# Designing a minibinder against ribosomal protein bS6c

The target is bS6c, a protein of the small ribosomal subunit, from Eustigmatophyceae. Its binding site spans helices, a strand and nearby loops.

Target sequence: MKNSLSRYESLLIFSSDYSPKQLRFLGYYYAKTLREWGASKIHVRYRGKRSLSYNIKGAKIGDYIELRFNLLPSNLSLYQSLIKLDNHALRSFTRKKTTNIKFVSL

Starting binder, 91 residues: MTEKEKKEAAKYFIKGLKSKSKKKKTLYYKKAVSRMGKKEKFEIASKYTDILADRIGDGEEPSDENFKIIDKMFEDLFEFLEKVAKEVEAQ

The predicted pose of the binder on its target:
């Protein structure tokens, strides 16, 4: 059986009570955990404070962390369970990116 | 840490030690870290996050060497959790 990694993009929204350093810790914490589950090409982007399009648990402003990673689809539920269990993020959105063959200019 | 935080963190750390599944073991250890007091967790992590912020650009993939620094950060967190678990068990 061939195992094929999928590319995921995950957006995590935190309350404004988290400091920049605390958000960096959480980003590294999630990156390490994903690597333990076989993820590769892990990128963490700290998107900064943004207005929320609607209230999330009473908050109008949130801090965003974006994670991008390759992971076996069968292991994505472990990641989603971690986000739920540690209860730091107000909301999470994770999507599988479509695999595209991009023709790079030569 | 409060006594409630110590008991909860110790509970999950011990469940991680007893778990036979690597996946469950990882989840329980991460749960234990989430139950540490924010003050203690972030204080232990602080010097490592400062170092890593200088080494890893935003959106940049961490190198294997950078992951070794992250590993050491978790070693210190687990060392603290082990001490907490021993304290709770001794009660």
């Amino acid at each position: 059986m061939k195992n094929s990694l999928s590319r995921y993009e995950s957006l995590l929204i935190f309350s404004s009570d988290y400091s920049p350093k605390q958000l960096r810790f959480l980003g590294y914490y999630y990156a390490k955990t994903l690597r333990e589950w076989g993820a590769s090409k892990i990128h963490v982007r700290y998107r900064g404070k943004r207005s929320l399009s609607y209230n999330i648990k009473g908050a109008k402003i949130g801090d965003y962390i974006e994670l991008r990673f390759n992971l076996l689809p069968s292991n994505l539920s472990l990641y989603q369970s971690l986000i739920k269990l540690d209860n730091h993020a107000l909301r999470s959105f994770t999507r599988k990116k479509t695999t595209n063959i991009k023709f790079v200019s030569l | 840490m409060t006594e409630k935080e110590k008991k909860e963190a110790a509970k999950y750390f011990i469940k991680g030690l007893k778990s036979k599944s690597k996946k469950k073991k990882t989840l329980y250890y991460k749960k234990a870290v989430s139950r540490m007091g924010k003050k203690e967790k972030f204080e232990i992590a602080s010097k490592y996050t400062d170092i890593l912020a200088d080494r890893i650009g935003d959106g940049e993939e961490p190198s294997d060497e950078n992951f070794k620094i992250i590993d050491k950060m978790f070693e210190d967190l687990f060392e603290f959790l082990e001490k907490v678990a021993k304290e709770v068990e001794a009660q």

Every structure and outcome here comes from a computer prediction of the interface, not from measurement. Each trial mutates the parent sequence, the best binder so far, which is replaced only when a variant comes out ahead.

1. Problem: What follows from mutating threonine 49 to leucine and leucine 52 to valine, both in helix 3? Solution: The variant comes out behind in the prediction. Val52 still touches target Tyr28, but Leu49 leaves that ring for target Lys21 and Arg24, while keeping Phe25. Either mutation could be responsible.

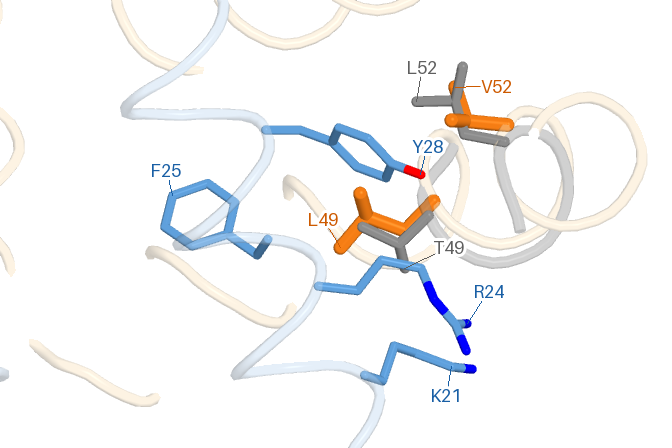
Threonine 49 to leucine and leucine 52 to valine, with old side chains gray, new ones orange, and target Lys21, Arg24, Phe25 and Tyr28 blue. Only one of the repeated predictions is pictured each time, with dashes for its possible hydrogen bonds; some don't hold up in repeat predictions, and the text doesn't count them.

2. Problem: What about serine 34 to asparagine, phenylalanine 42 to serine and glycine 59 to histidine? Solution: This is a far poorer predicted binder. Position 34 loses target Asp86, and position 42 loses target Gln22 and Phe25. In the binder's loop, His59 rests against target Arg45 but lacks glycine's backbone hydrogen bonds to His43 and Val44.

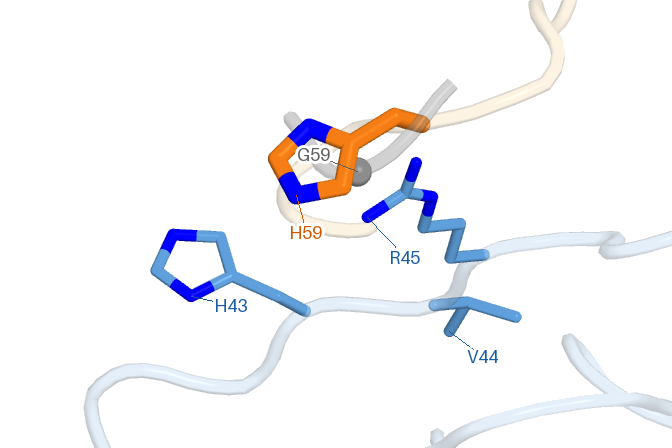
Glycine 59 to histidine, beside target His43, Val44 and Arg45.

3. Problem: How do lysine 23 to arginine, phenylalanine 42 to valine and isoleucine 56 to valine fare? Solution: The prediction puts them behind. Arg23 loses lysine's hydrogen bond to target Asn75, and the smaller Val42 touches target Lys21 and Gln22 without reaching Phe25. Position 56 only grazes the target either way.

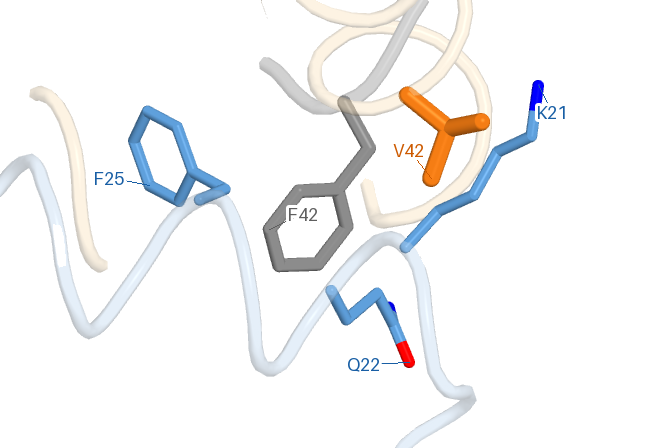
Phenylalanine 42 to valine, near target Lys21, Gln22 and Phe25.

4. Problem: What happens with leucine 52 to tyrosine, alanine 53 to tyrosine and glycine 59 to glutamine? Solution: The design falls far behind in the prediction. Tyr52 hydrogen-bonds to target Tyr28, and Tyr53 lies against target Lys21 and Arg24. Backbone pairing with target Val44 shifts from binder position 59 to 60, suggesting that the added bulk displaces the loop.

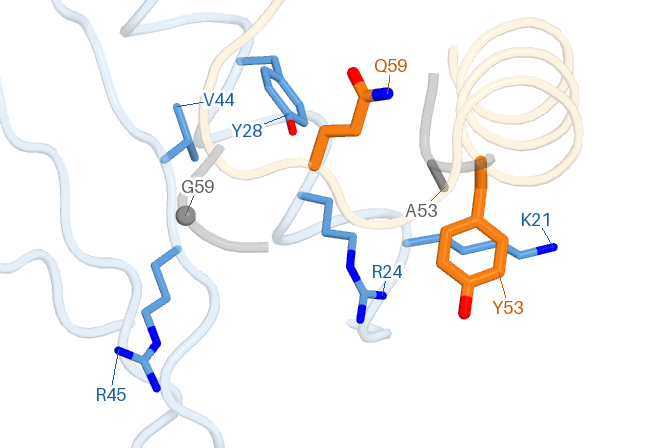
Alanine 53 to tyrosine and glycine 59 to glutamine, with target Lys21, Arg24, Tyr28 and Val44.

5. Problem: What comes of lysine 41 to methionine, leucine 52 to tryptophan and isoleucine 70 to methionine? Solution: Predicted binding is about the same. Met41 keeps target Phe25 and adds His88, Trp52 keeps target Tyr28, and Met70 still spans target Tyr28 and Lys32. These positions seem to accept other large, nonpolar side chains.

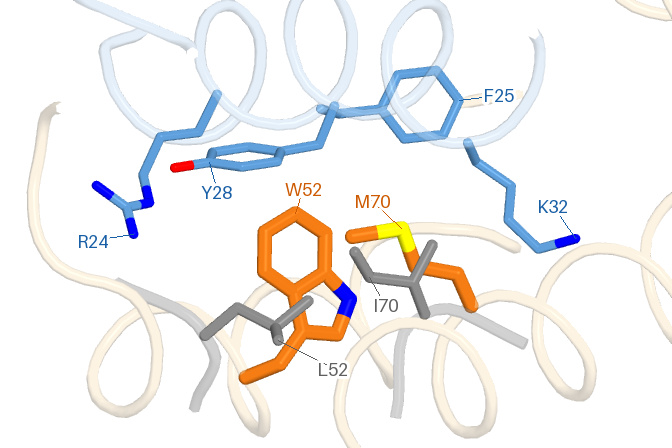
Isoleucine 70 to methionine and leucine 52 to tryptophan, around target Tyr28 and Lys32.

6. Problem: How does the binder respond to aspartate 50 to threonine and phenylalanine 67 to isoleucine? Solution: It becomes a much poorer predicted binder. Neutral Thr50 cannot keep the salt bridge to target Lys21. In helix 4, Ile67 touches target Arg35 but misses Ala31, which the longer ring reached. Both losses may matter.

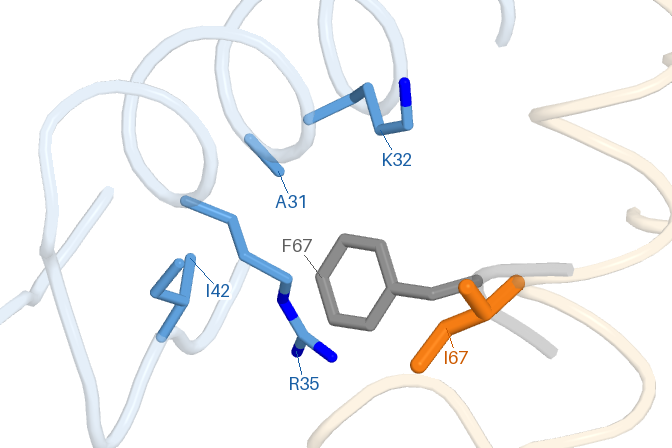
Phenylalanine 67 to isoleucine, near target Ala31 and Arg35.

7. Problem: What is the effect of phenylalanine 42 to asparagine and phenylalanine 67 to glutamine? Solution: The pair comes out far behind in the prediction. No reliable bound arrangement emerges, so the new contacts are unknown. Polar amides probably substitute poorly for rings that covered target Gln22, Phe25, Ala31 and Arg35.

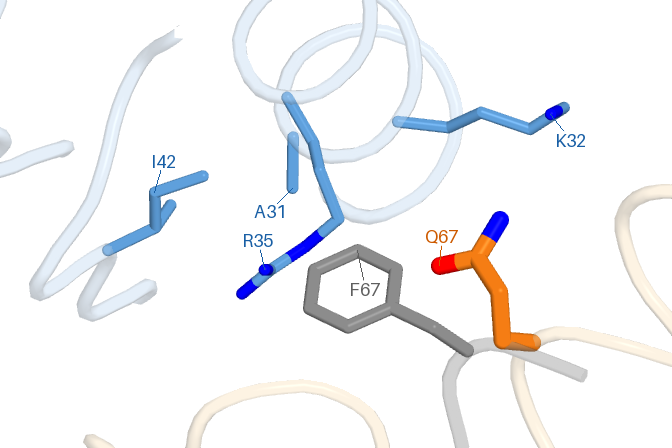
Phenylalanine 67 to glutamine, with target Ala31, Lys32, Arg35 and Ile42.

8. Problem: What about threonine 49 to serine, glutamate 60 to tyrosine and phenylalanine 67 to tyrosine? Solution: A poorer predicted binder results. Lacking threonine's methyl group, Ser49 loses most of its contact with target Phe25 and Tyr28, and Tyr67 loses target Ala31. Tyr60 pairs with the backbone of target Val44, but binder Asp58 lets go of target Arg45 and Tyr46.

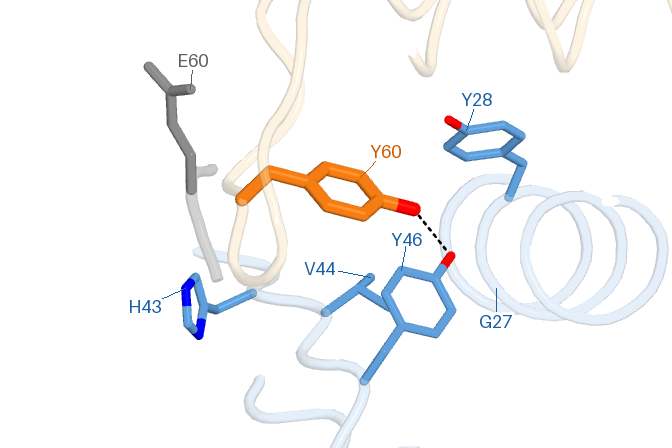
Glutamate 60 to tyrosine, beside target Tyr28, His43 and Val44.

9. Problem: How do lysine 23 to proline and aspartate 58 to glutamate compare with the parent sequence? Solution: They come out behind in the prediction. Pro23 gives up target Asn75 and Leu78. Glu58 stays against target Arg45 but loses the hydrogen bond to the Tyr46 backbone, perhaps because it is one carbon too long.

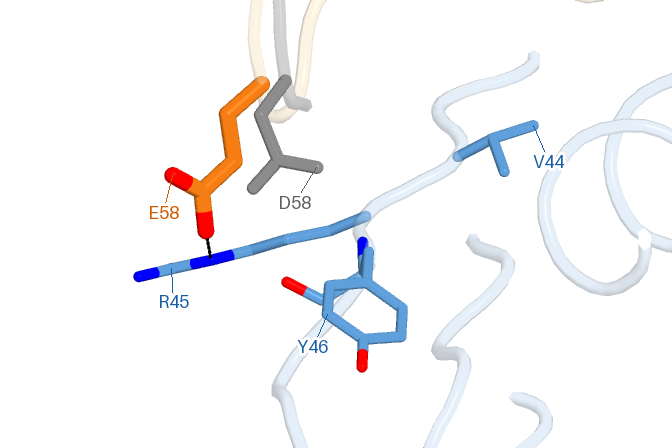
Aspartate 58 to glutamate, beside target Arg45 and Tyr46.

10. Problem: What follows from lysine 30 to valine, glycine 59 to asparagine and glutamate 61 to serine? Solution: This is a better predicted binder and becomes the parent sequence. In helix 2, Val30 gives up lysine's polar links to target Thr33 and Glu36 but still nestles against Tyr29, Thr33 and Leu82, a patch that may suit a compact nonpolar group. Asn59 keeps backbone pairing with target Val44 and adds Arg45. Ser61 trades target Lys41 and His43 for a hydrogen bond to the Ile42 backbone. No single mutation can take the credit.

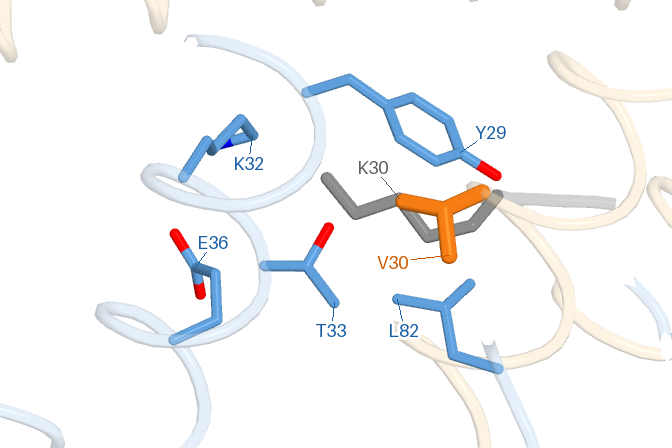
Lysine 30 to valine, among target Tyr29, Thr33, Glu36 and Leu82.

11. Problem: What happens with aspartate 58 to phenylalanine and proline 62 to aspartate, both in the loop? Solution: The prediction places the variant far behind. Phe58 finds no lasting contact, whereas aspartate touched target Arg45 and hydrogen-bonded to the Tyr46 backbone. Asp62, like proline, only brushes the target. Together with trial 9, this suggests that position 58 favors a short hydrogen-bond acceptor.

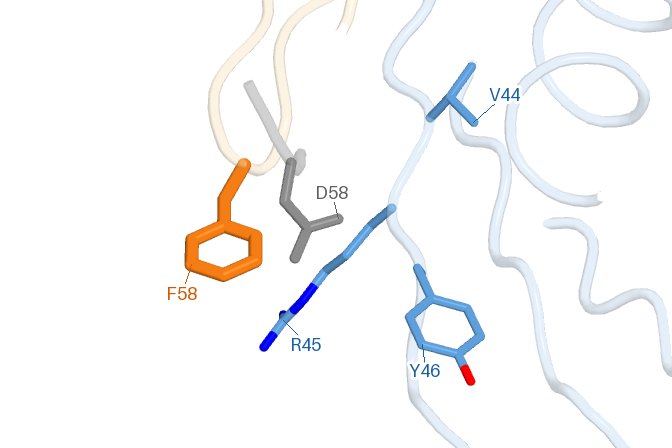
Aspartate 58 to phenylalanine, with target Val44, Arg45 and Tyr46.

12. Problem: What happens with serine 61 to glutamate and proline 62 to isoleucine? Solution: The variant comes out ahead in the prediction, and both mutations carry forward. Restored Glu61 regains target Lys41 and His43, while Ile62 pairs backbone to backbone with target Ile42. Unlike proline, isoleucine has an amide hydrogen to donate, which may allow that pairing. Binder Phe67 also gains target Ile42.

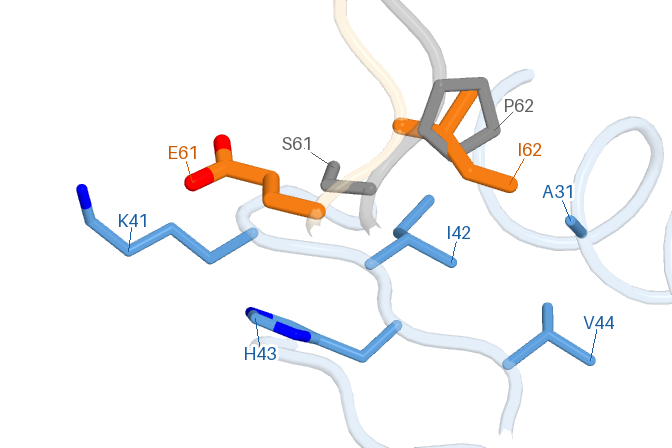
Serine 61 to glutamate and proline 62 to isoleucine, along target Lys41, Ile42 and His43.

13. Problem: How do valine 30 to threonine, threonine 49 to isoleucine and phenylalanine 67 to lysine fare? Solution: They make a poorer predicted binder. Thr30 keeps valine's packing but swaps a hydrogen bond to target Tyr29 for one to Thr33, and Ile49 adds target Lys21 and Arg24. Lys67 loses target Ala31 and Ile42 and puts a positive charge near target Arg35, a plausible cost.

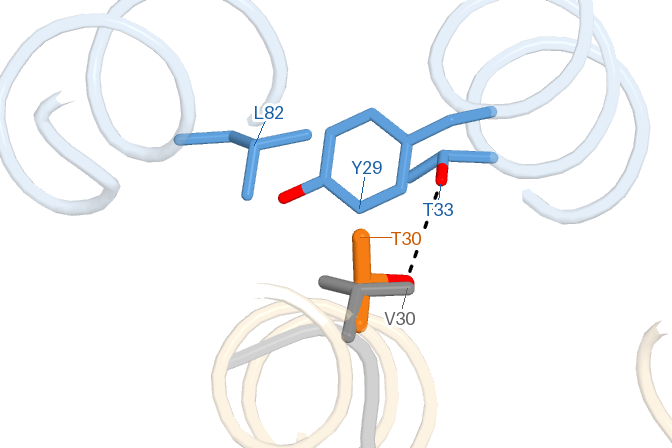
Valine 30 to threonine, among target Tyr29, Thr33 and Leu82.

14. Problem: What comes of lysine 31 to leucine and asparagine 59 to glycine? Solution: The design moves ahead in the prediction and becomes the parent sequence. Lysine touched only target Leu85, whereas Leu31 also reaches Leu82, plausibly burying more nonpolar surface. Restored Gly59 loses target Arg45 but keeps the backbone hydrogen bonds to His43 and Val44, which need no side chain. Either change may contribute.

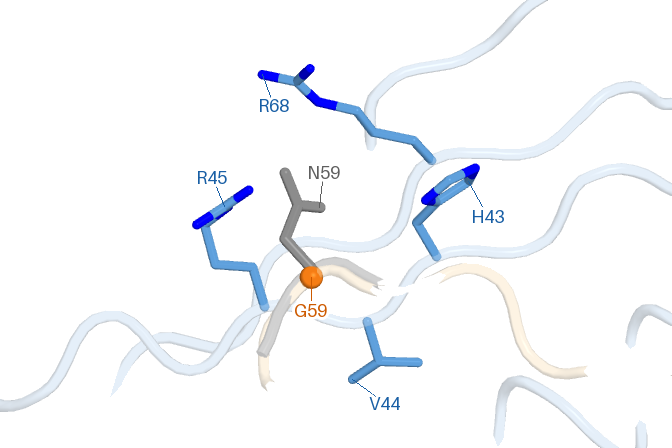
Asparagine 59 to glycine, beside target His43, Val44 and Arg45.

15. Problem: What about leucine 31 to aspartate, arginine 35 to methionine and phenylalanine 74 to tyrosine? Solution: The result is a far poorer predicted binder. Asp31 loses target Leu82 and sets a charge against nonpolar Leu85. Met35 cannot make arginine's hydrogen bonds to target Asn87 and the Leu85 backbone. Tyr74 adds hydrogen bonds to target Tyr29 and Thr33, which evidently do not compensate.

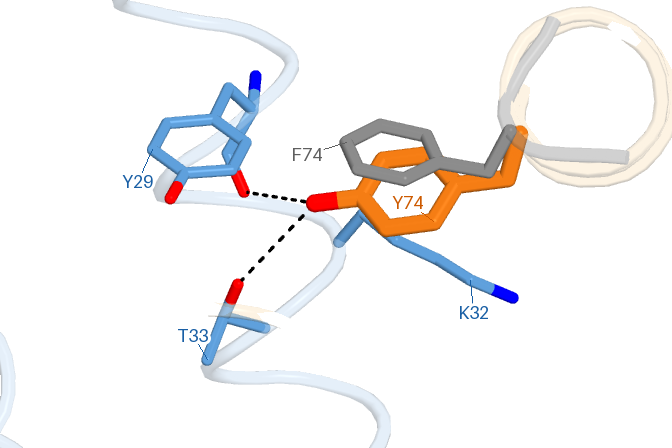
Phenylalanine 74 to tyrosine, near target Tyr29, Lys32 and Thr33.

16. Problem: What is the effect of arginine 35 to lysine, alanine 45 to lysine and phenylalanine 67 to aspartate? Solution: In the prediction, this variant lands far behind. Its placement is too uncertain to read contacts from. Lys45 may crowd target Phe25, where alanine fitted, and Asp67 removes the ring that covered target Ala31 and Ile42.

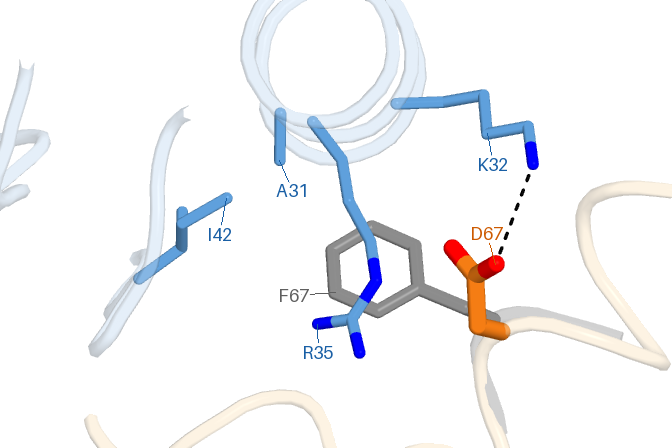
Phenylalanine 67 to aspartate, with target Ala31, Arg35 and Ile42.

17. Problem: How does the binder respond to lysine 24 to leucine and valine 30 to glutamine? Solution: It stays about level in the prediction. Position 24 has no lasting target contact either way. Gln30 loses target Leu82 but adds hydrogen bonds to Thr33 and the Tyr29 backbone, possibly an even trade.

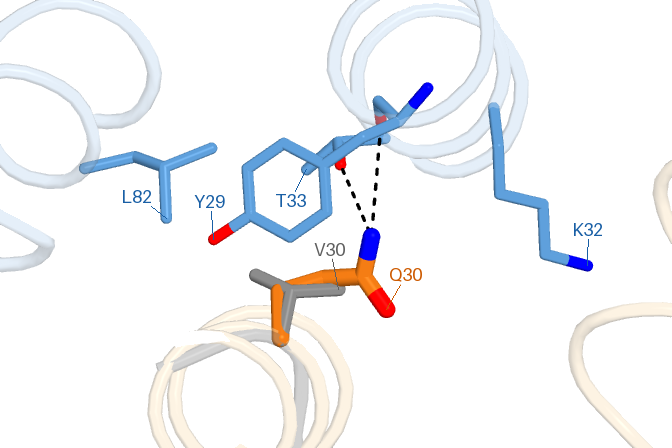
Valine 30 to glutamine, among target Tyr29, Thr33 and Leu82.

18. Problem: What follows from phenylalanine 42 to leucine and alanine 53 to leucine? Solution: Predicted binding hardly changes. Leu42 keeps target Gln22 but loses Tyr18 and Phe25, and Leu53 only skims target Arg24, where alanine rested. The contacts do not explain this tolerance, but a ring at position 42 appears dispensable.

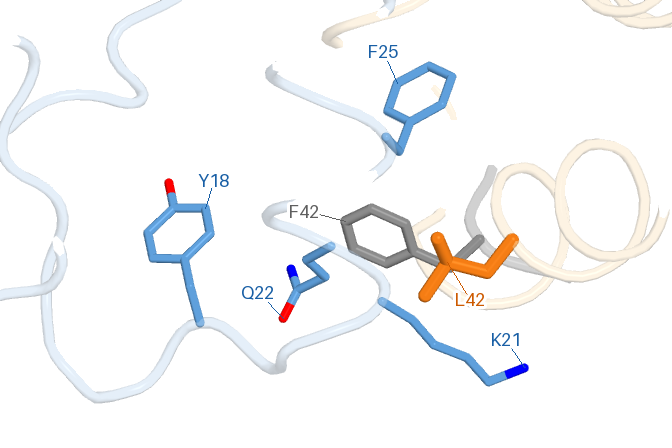
Phenylalanine 42 to leucine, near target Tyr18, Gln22 and Phe25.

19. Problem: How do leucine 31 to lysine, phenylalanine 42 to tryptophan and alanine 45 to valine fare? Solution: They come out far behind in the prediction. Lys31 loses target Leu82, and Trp42 trades target Tyr18 and Phe25 for Lys21. Val45 still touches target Phe25, though the added bulk at positions 42 and 45 may disturb the fit of helix 3.

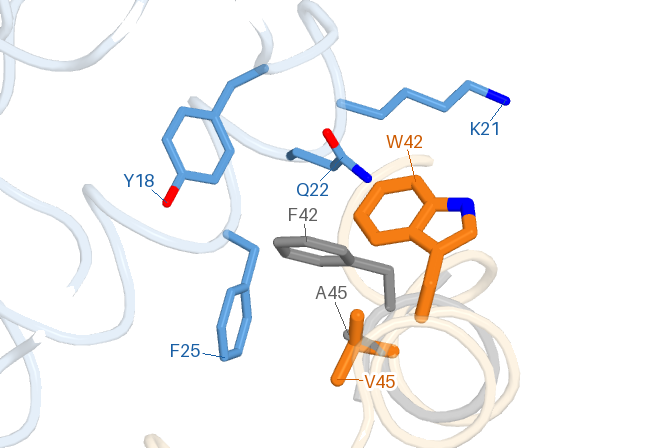
Phenylalanine 42 to tryptophan and alanine 45 to valine, with target Tyr18, Lys21, Gln22 and Phe25.

The best design is that of trial 14, a far better predicted binder than the start. Its net mutations are lysine 30 to valine, lysine 31 to leucine and proline 62 to isoleucine.

Final sequence: MTEKEKKEAAKYFIKGLKSKSKKKKTLYYVLAVSRMGKKEKFEIASKYTDILADRIGDGEEISDENFKIIDKMFEDLFEFLEKVAKEVEAQ

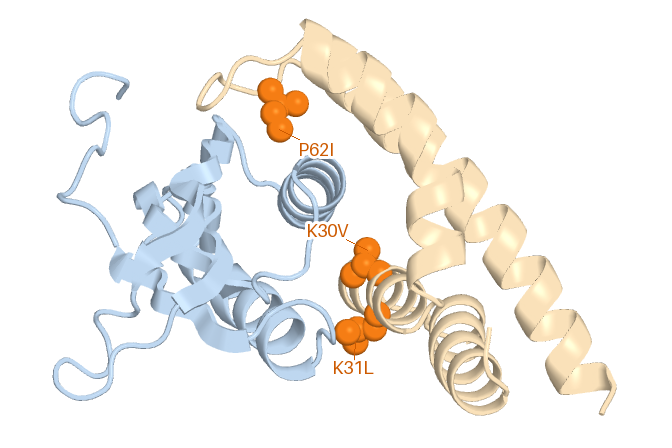
The whole final complex, with the target pale blue, the binder pale orange and side chains that differ from the start as orange spheres.

What does this target want? Since mutations came in groups, each preference is an inference. In binder helix 2, the predictions favor nonpolar Val30 and Leu31 against target Tyr29, Leu82 and Leu85, with binder Arg35 hydrogen-bonding nearby. In helix 3, they favor phenylalanine or leucine at 42, small Ala45 and Thr49 against target Phe25, and acidic Asp50 opposite target Lys21.

In the binder's loop, they favor Asp58, Gly59, Glu61 and Ile62, which hydrogen-bond along target residues 42 to 46. In helix 4, they favor Phe67 against target Ala31, Arg35 and Ile42; every variant replacing it fell behind. Glutamine at binder position 30, methionine at 41 and 70, tryptophan at 52 and asparagine at 59 appear tolerated. The predictions argue against charge at 31, small polar residues at 42, longer side chains at 58, histidine or glutamine at 59, and proline at 62.